Antibody Fv designs against an actinomycete plastocyanin

This site on plastocyanin from Actinomycetes posed a problem of mixed chemistry. Proline, valine, isoleucine and phenylalanine offered nonpolar surface, but they lay among threonines, histidines and several acidic side chains. A binder had to cover the former while leaving the polar groups with either hydrogen-bond partners or access to water.

Target sequence: MSTLRLSVSLTLAAALLTGCGGGDDAGTDPAGGSDSDVVITIVDFDYDIAGPVEPGSEVTVVNQDEVGHTVTSDEEGLFDVTVAPGQEVSFTAPDEAGEYPFFCIPHPDMVATLVVE

Starting Fv: VH: EVQLVESGGGLVQPGGSLRLSCVASGLTSDYYFMSWVRQAPGKGLEWVSAIFGDDDFTYYSDSVKGRFTISRDSSMNTLYLQMDSLRVEDTAVYFCARKIDYSYSGSASHSTAFAYWGQGTLVTVSS VL: QSVVTQPPSVSAAPGQKVTISCSGGSFGKRLKFVSWYQQLPGTAPKLLIYDNSKRPSGIPDRFSGSKSGTSATLDITGLQTGDEADYYCGTRDSSTGGRVFGGGTKLTVL

Computed backbone of the complex, before any changes:
Amino acid sequence: MSTLRLSVSLTLAAALLTGCGGGDDAGTDPAGGSDSDVVITIVDFDYDIAGPVEPGSEVTVVNQDEVGHTVTSDEEGLFDVTVAPGQEVSFTAPDEAGEYPFFCIPHPDMVATLVVE
Amino acid sequence: EVQLVESGGGLVQPGGSLRLSCVASGLTSDYYFMSWVRQAPGKGLEWVSAIFGDDDFTYYSDSVKGRFTISRDSSMNTLYLQMDSLRVEDTAVYFCARKIDYSYSGSASHSTAFAYWGQGTLVTVSS
Amino acid sequence: QSVVTQPPSVSAAPGQKVTISCSGGSFGKRLKFVSWYQQLPGTAPKLLIYDNSKRPSGIPDRFSGSKSGTSATLDITGLQTGDEADYYCGTRDSSTGGRVFGGGTKLTVL
């Protein structure tokens, strides 16, 4: 049984306080999960990378598979994030321009390259 | 030094259940991949199941999916394999194994190798 | 039925060299990070080679691994009677997310 990390998001309360009518559809999504923000999509045991990123920028990863994956730099210590099934996470891109190979620890033949420019 | 010790094997009838334990010492918990690997008498090694990371991501071979459940305690010092609906073909020595990590080789980032193994516990499924 | 094949047995005299092969067949591309294990009679497997060709500390350099295309090999030189064992290759099947071992090779030192 996959362990589902229960994210106890208590952000619900704000919706009731918007009774000031303002279709204040302040249902702003602070978690950010829109497709336009995603840099790395994991699907079918493969990485799909939207494009290069700027040094030090936030890199958002979405896992569309039903098993856990990682985005782990070949060079130790640059980046290493785990992404639960159906979830998303973010990490900070390296500070220097370059090409940064990465892979999935459970599935080490899943490989890709993050381009920082 | 890493040590892995399995227990919980025994004789069970088809359709029965057993729970295996693997007590680990000398491990770091981060980024490691623990597995059960079995070996039927006179046969080769067969990977059974694995658990990875602090979120306990689990992976199963098709031969055991739906019947076996891998888990571990919150300290990650003990690995379990709950085996249900046992069949005669599940008869094997069950080994606990741990994937190589950075502290082992300095280059664990791409490794699929199992660097640490217990001595195994025998499961016999027979009527 | 392993999708990774090894010869069932090999033999050679003390001091000689043997080569044990590990072949992926139609899964040849997926033999990317091959490991090799020695299993002495009645014991647990022991890692000899990881990441195709790297040797753990304490493994003599007379054990060496290599990979080419759809196959991998373990070479053992300077054979000793203590090398009699079963040898397994291991890799990952990326199409299923699972792990796979070869069927094993029994080495006899004559």

All structures and binding outcomes here were computed, with no experimental affinity measurements behind them. Binder residues are marked HC (heavy chain) or LC (light chain) and numbered sequentially along each chain, and unmarked residues belong to the target.

In the starting model, HC Phe52, HC Phe57 and HC Tyr59 of CDR-H2 lay across a surface running from Thr82 and Ala84 past Gly68 to Pro106. CDR-H3 reached Asp74, Glu76, Phe103, Ile105 and Pro108, while the light chain met the loop around Asp109. The starting Fv served as the first lead, and each design was built on and compared with the current lead.

Design 1. The predicted effect of HC Tyr59Arg on binding was strongly detrimental. The tyrosine, in CDR-H2, had packed against Val67, Pro106 and His107 and hydrogen-bonded to the backbone of Gly68. With arginine, the complex could not be modelled reliably. Arginine can donate hydrogen bonds, but a flexible, charged chain was probably a poor substitute for a rigid ring on this largely nonpolar surface.

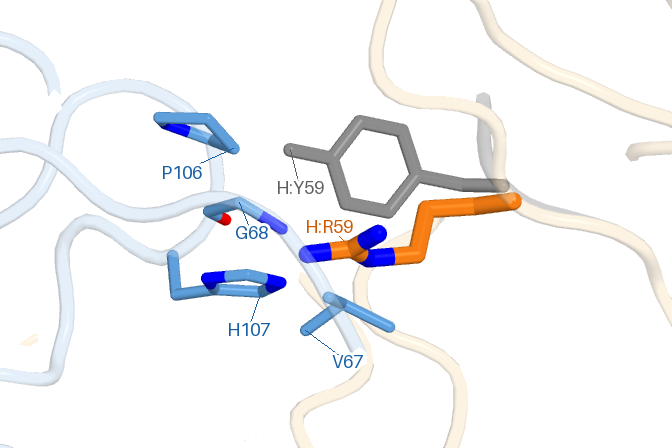
HC Tyr59Arg overlaid on the earlier pose near Val67, Gly68, Pro106 and His107, with the old side chain in gray, the new one in orange and target residues in blue. Each close-up shows one of several predicted models, with close polar atoms joined by dashes; the text counts only contacts that most of the models share.

Design 2. The HC Tyr59Asn variant was expected to bind the target less tightly than the current lead. It too lacked a dependable pose. Asparagine is neutral and can form hydrogen bonds, but it was presumably too short to cover Val67 and Pro106 while reaching the Gly68 backbone. Charge alone therefore seemed not to account for the arginine result.

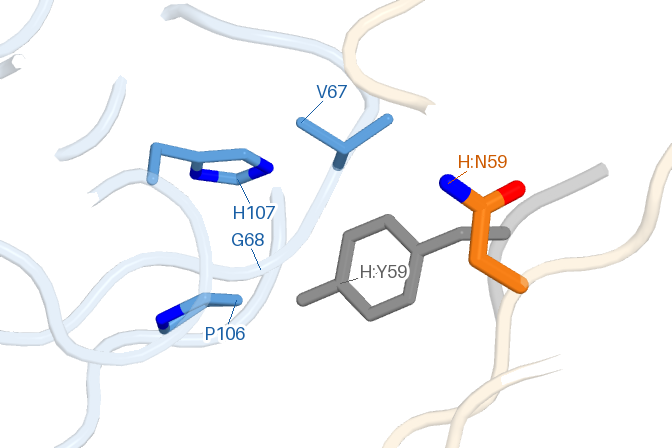
HC Tyr59Asn shown with Val67, Gly68, Pro106 and His107.

Design 3. With HC Phe57Ser, the binder appeared to bind much less tightly in the prediction. This CDR-H2 phenylalanine had rested on Gly68, Thr82, Val83 and Ala84, and no clear binding mode emerged without it. Glycine and alanine let a flat ring come close to the backbone, and a small, polar serine would likely have left that surface uncovered.

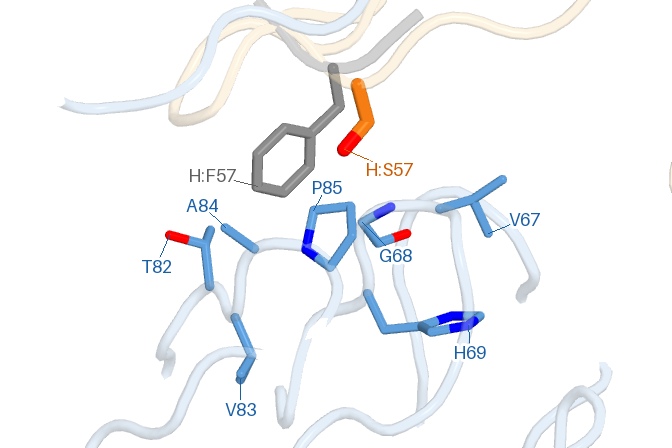
HC Phe57Ser superposed on the earlier pose, beside Gly68, Thr82, Val83 and Ala84.

Design 4. The computed effect of HC Phe57Thr was also a large loss of binding. Again the Fv could not be placed with confidence. Threonine adds a methyl group to serine, but it falls well short of the ring that had spanned Gly68 and the stretch from Thr82 to Ala84. Both substitutions suggested that this position needed a broad nonpolar face.

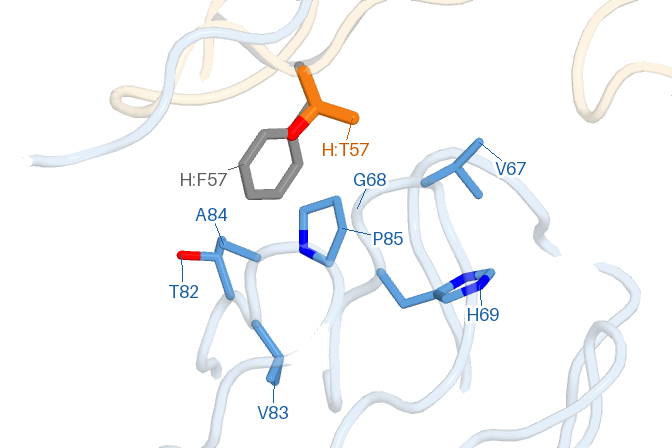
HC Phe57Thr superposed on the earlier pose, beside Gly68, Thr82, Val83 and Ala84.

Design 5. The HC Tyr102Phe variant was predicted to bind about as well as the current lead. In CDR-H3, the tyrosine had leaned against Glu76, and the phenylalanine did the same. The hydroxyl thus seemed to contribute little, and the starting Fv remained the lead.

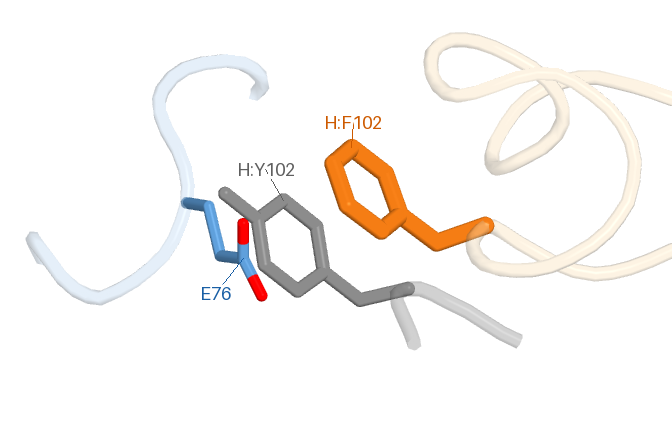
HC Tyr102Phe next to Glu76.

Design 6. With HC Thr112Val and LC Arg92Ile together, the modelled binder appeared to bind far more tightly. In CDR-H3, valine kept the threonine's contact with Pro108, replacing a hydroxyl with a methyl group. In CDR-L3, the arginine had packed on His107 and Asp109 and formed a salt bridge with the latter. Isoleucine gave up that bridge but still touched both residues and added Pro108. Elsewhere, HC Asp55 gained a hydrogen bond to Thr82. Nonpolar cover of the proline may have been worth more than an ion pair, which costs desolvation, although neither mutation was tested alone and the credit could not be divided. Both were carried forward in the new lead.

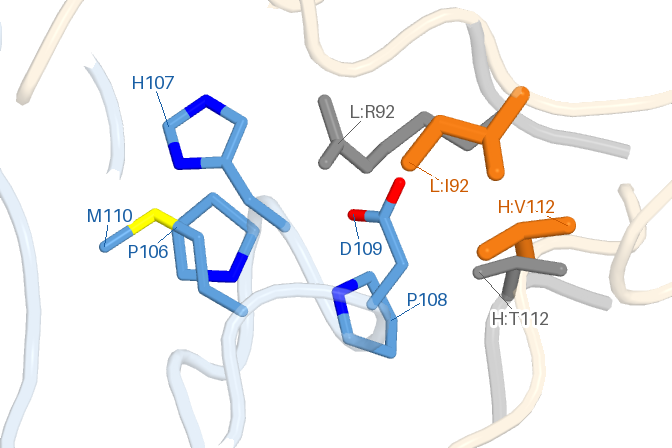
HC Thr112Val and LC Arg92Ile around Pro106, His107, Pro108 and Asp109.

Design 7. The predicted effect of HC Ser111Phe on binding was favorable. This CDR-H3 serine had only grazed Pro108, whereas the phenylalanine settled against Phe103 and Ile105. The pose shifted, and HC Phe33 also came into contact with Ile105. In exchange, HC His110 lost its hydrogen bond to Asp74 and its packing on Phe103, and LC Arg99 lost a hydrogen bond to the Pro106 backbone. Burying hydrophobic surface under the new ring apparently outweighed those losses, and this design became the current lead.

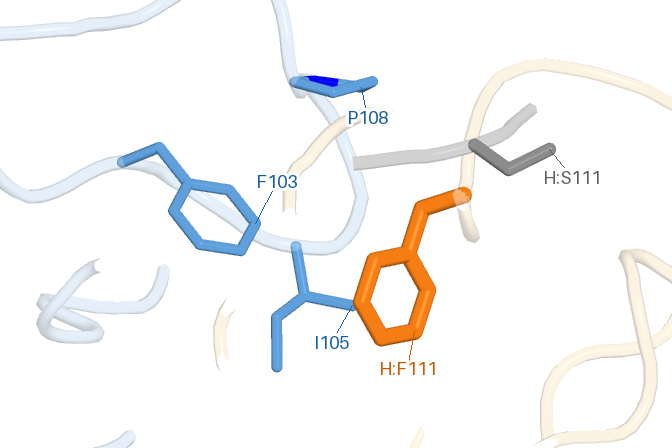
HC Ser111Phe with Phe103, Ile105 and Pro108.

Design 8. The HC Tyr59Ser variant was expected to bind far less tightly than the current lead. The tyrosine had kept its contacts with Val67, Pro106 and His107 and its bond to the Gly68 backbone, but the serine variant gave no trustworthy pose. Serine retains a hydroxyl without the ring that holds it out toward the target. As with arginine and asparagine, polar groups seemed unable to make up for lost aromatic packing.

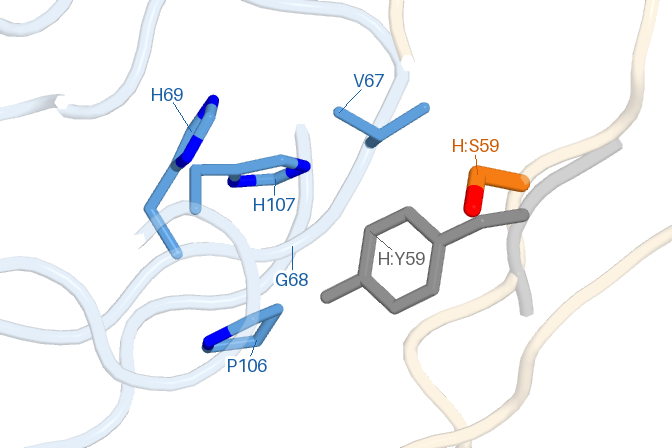
HC Tyr59Ser overlaid on the earlier pose near Val67, Gly68, Pro106 and His107.

Design 9. With LC Ser94Phe, binding appeared much weaker in the calculation. The serine, in CDR-L3, had hydrogen-bonded to Asp109, and the variant's placement on the target was uncertain. A bulky ring beside a carboxylate could have crowded it or cut it off from water, disturbing that bond.

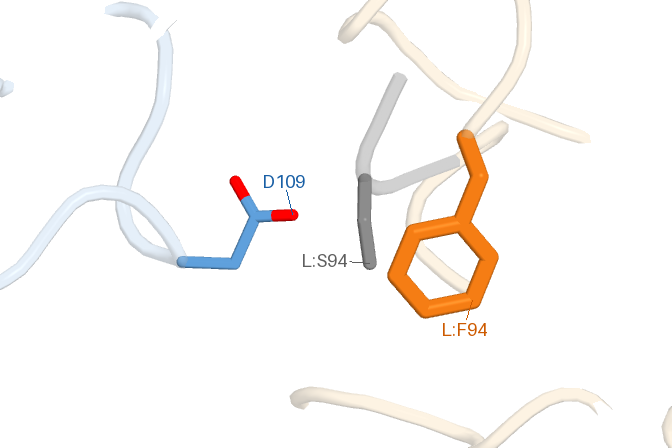
LC Ser94Phe superposed on the earlier pose beside Asp109.

Design 10. The combined effect of HC Phe52Gly and HC Gly106Leu on predicted binding was strongly detrimental. HC Phe52, in CDR-H2, had covered Thr70, Ile105 and Pro106, while HC Gly106, in CDR-H3, had only brushed Ser73, Asp74 and Phe103. No reliable complex was obtained. Deleting the ring would plausibly have left a cavity, but the leucine might also have crowded the target or strained its own loop, so the loss could not be assigned to either mutation.

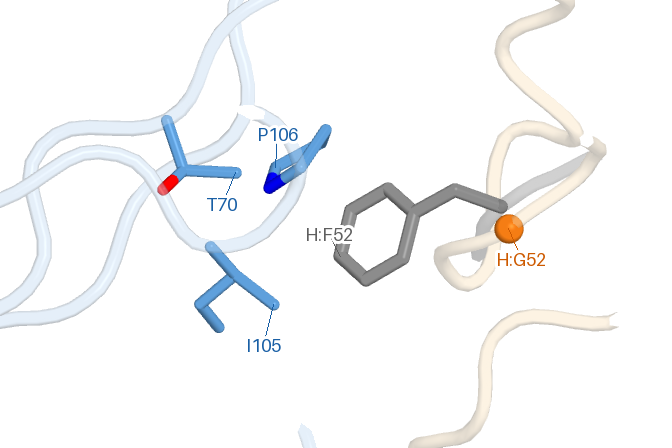
HC Phe52Gly overlaid on the earlier pose with Thr70, Ile105 and Pro106.

Design 11. The HC Tyr102Ser variant was predicted to bind more tightly than the current lead. By this stage the tyrosine no longer touched the target consistently, and neither did the serine. Elsewhere, LC Arg99 regained its hydrogen bond to the Pro106 backbone and LC Ile92 picked up packing on His107, while HC Phe33 lost contact with Ile105. Direct contacts did not explain the gain, though a smaller side chain may have let CDR-H3 settle differently. The mutation was kept in the new lead.

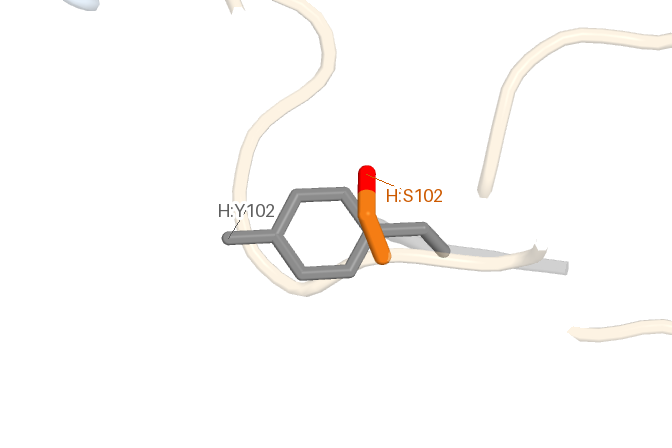
HC Tyr102Ser, with no target residue near enough to be drawn.

Design 12. With HC Phe52His, the modelled binder appeared to bind far less tightly. Phenylalanine had packed on Thr70, Ile105 and Pro106, but histidine retained only Ile105, and the pose moved. HC Phe57 left Val83 and Ala84 for Pro106, HC Phe33 moved from Pro106 to Ile105, and HC Tyr31 gained contact with Asp80. The smaller, more polar ring probably suited this nonpolar surface poorly, and the neighboring aromatics rearranged without compensating.

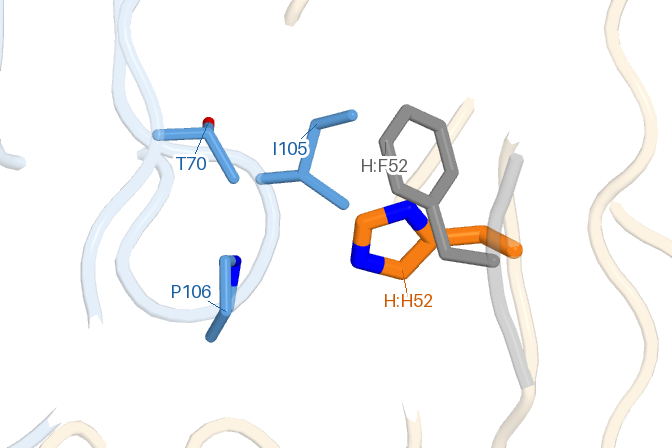
HC Phe52His with Thr70, Ile105 and Pro106, the earlier binder overlaid on the new pose.

Design 13. The computed effect of HC Gly106Thr on binding was roughly neutral. Where glycine had made only glancing contact, threonine packed on Thr72 and Phe103 and hydrogen-bonded to the backbone of Ser73 and Asp74. HC Ser105 also gained a hydrogen bond to Glu76, while HC Tyr104 lost its packing there. The added contacts brought no clear benefit, perhaps because the new bonds largely replaced bonds to water. The mutation was not carried forward.

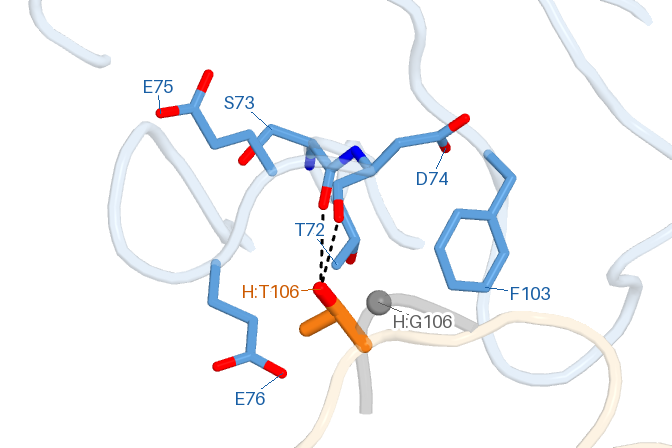
HC Gly106Thr among Thr72, Ser73, Asp74, Glu76 and Phe103.

Design 14. The LC Ile92Lys variant was expected to bind much less tightly than the current lead. Isoleucine had packed against His107 and Asp109, and with lysine no convincing pose was found. Although lysine could in principle pair with Asp109, burying its charge may have cost more than the pairing returned. The original arginine had managed such a salt bridge, yet the design that replaced it was also predicted to bind better, consistent with a preference for nonpolar packing here.

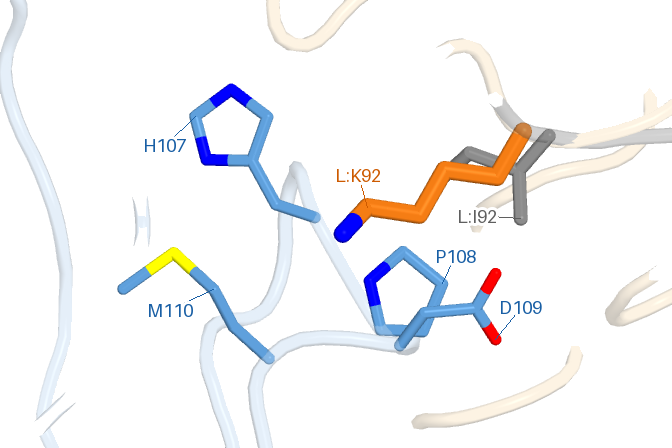
LC Ile92Lys near His107, Pro108 and Asp109.

The best design overall was design 11, which carried HC Tyr102Ser, HC Ser111Phe, HC Thr112Val and LC Arg92Ile. It was predicted to bind far more tightly than the starting Fv, and its interface was modelled with confidence.

Final Fv: VH: EVQLVESGGGLVQPGGSLRLSCVASGLTSDYYFMSWVRQAPGKGLEWVSAIFGDDDFTYYSDSVKGRFTISRDSSMNTLYLQMDSLRVEDTAVYFCARKIDSSYSGSASHFVAFAYWGQGTLVTVSS VL: QSVVTQPPSVSAAPGQKVTISCSGGSFGKRLKFVSWYQQLPGTAPKLLIYDNSKRPSGIPDRFSGSKSGTSATLDITGLQTGDEADYYCGTIDSSTGGRVFGGGTKLTVL

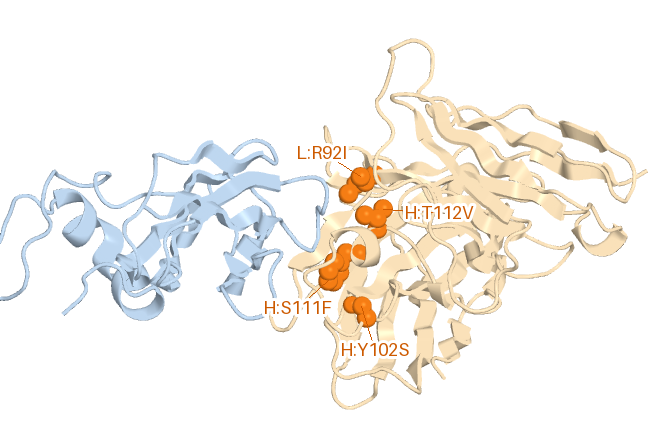
The final complex, with the target in pale blue, the binder in pale orange and the side chains that differ from the start as orange spheres.

Overall, the predictions favored broad nonpolar cover of the surface from Val67 and Gly68 to Phe103 and the loop from Ile105 to Pro108. CDR-H2 carried much of this, with HC Phe52 over Thr70, Ile105 and Pro106, HC Phe57 over Gly68 and Thr82 to Ala84, and HC Tyr59 combining ring packing with a hydrogen bond to the Gly68 backbone. They also favored an aromatic ring at HC 111 against Phe103 and Ile105, and, as a pair, aliphatic side chains at HC 112 and LC 92 along His107 to Asp109. Small residues were preferred at LC 94, beside Asp109, and at HC 102, away from the target, while extra hydrogen bonds from HC 106 made little difference. The changes to avoid, on these predictions, were smaller or more polar replacements for the CDR-H2 rings, bulk at LC 94, and a positive charge at LC 92, despite the acidic residue next to it.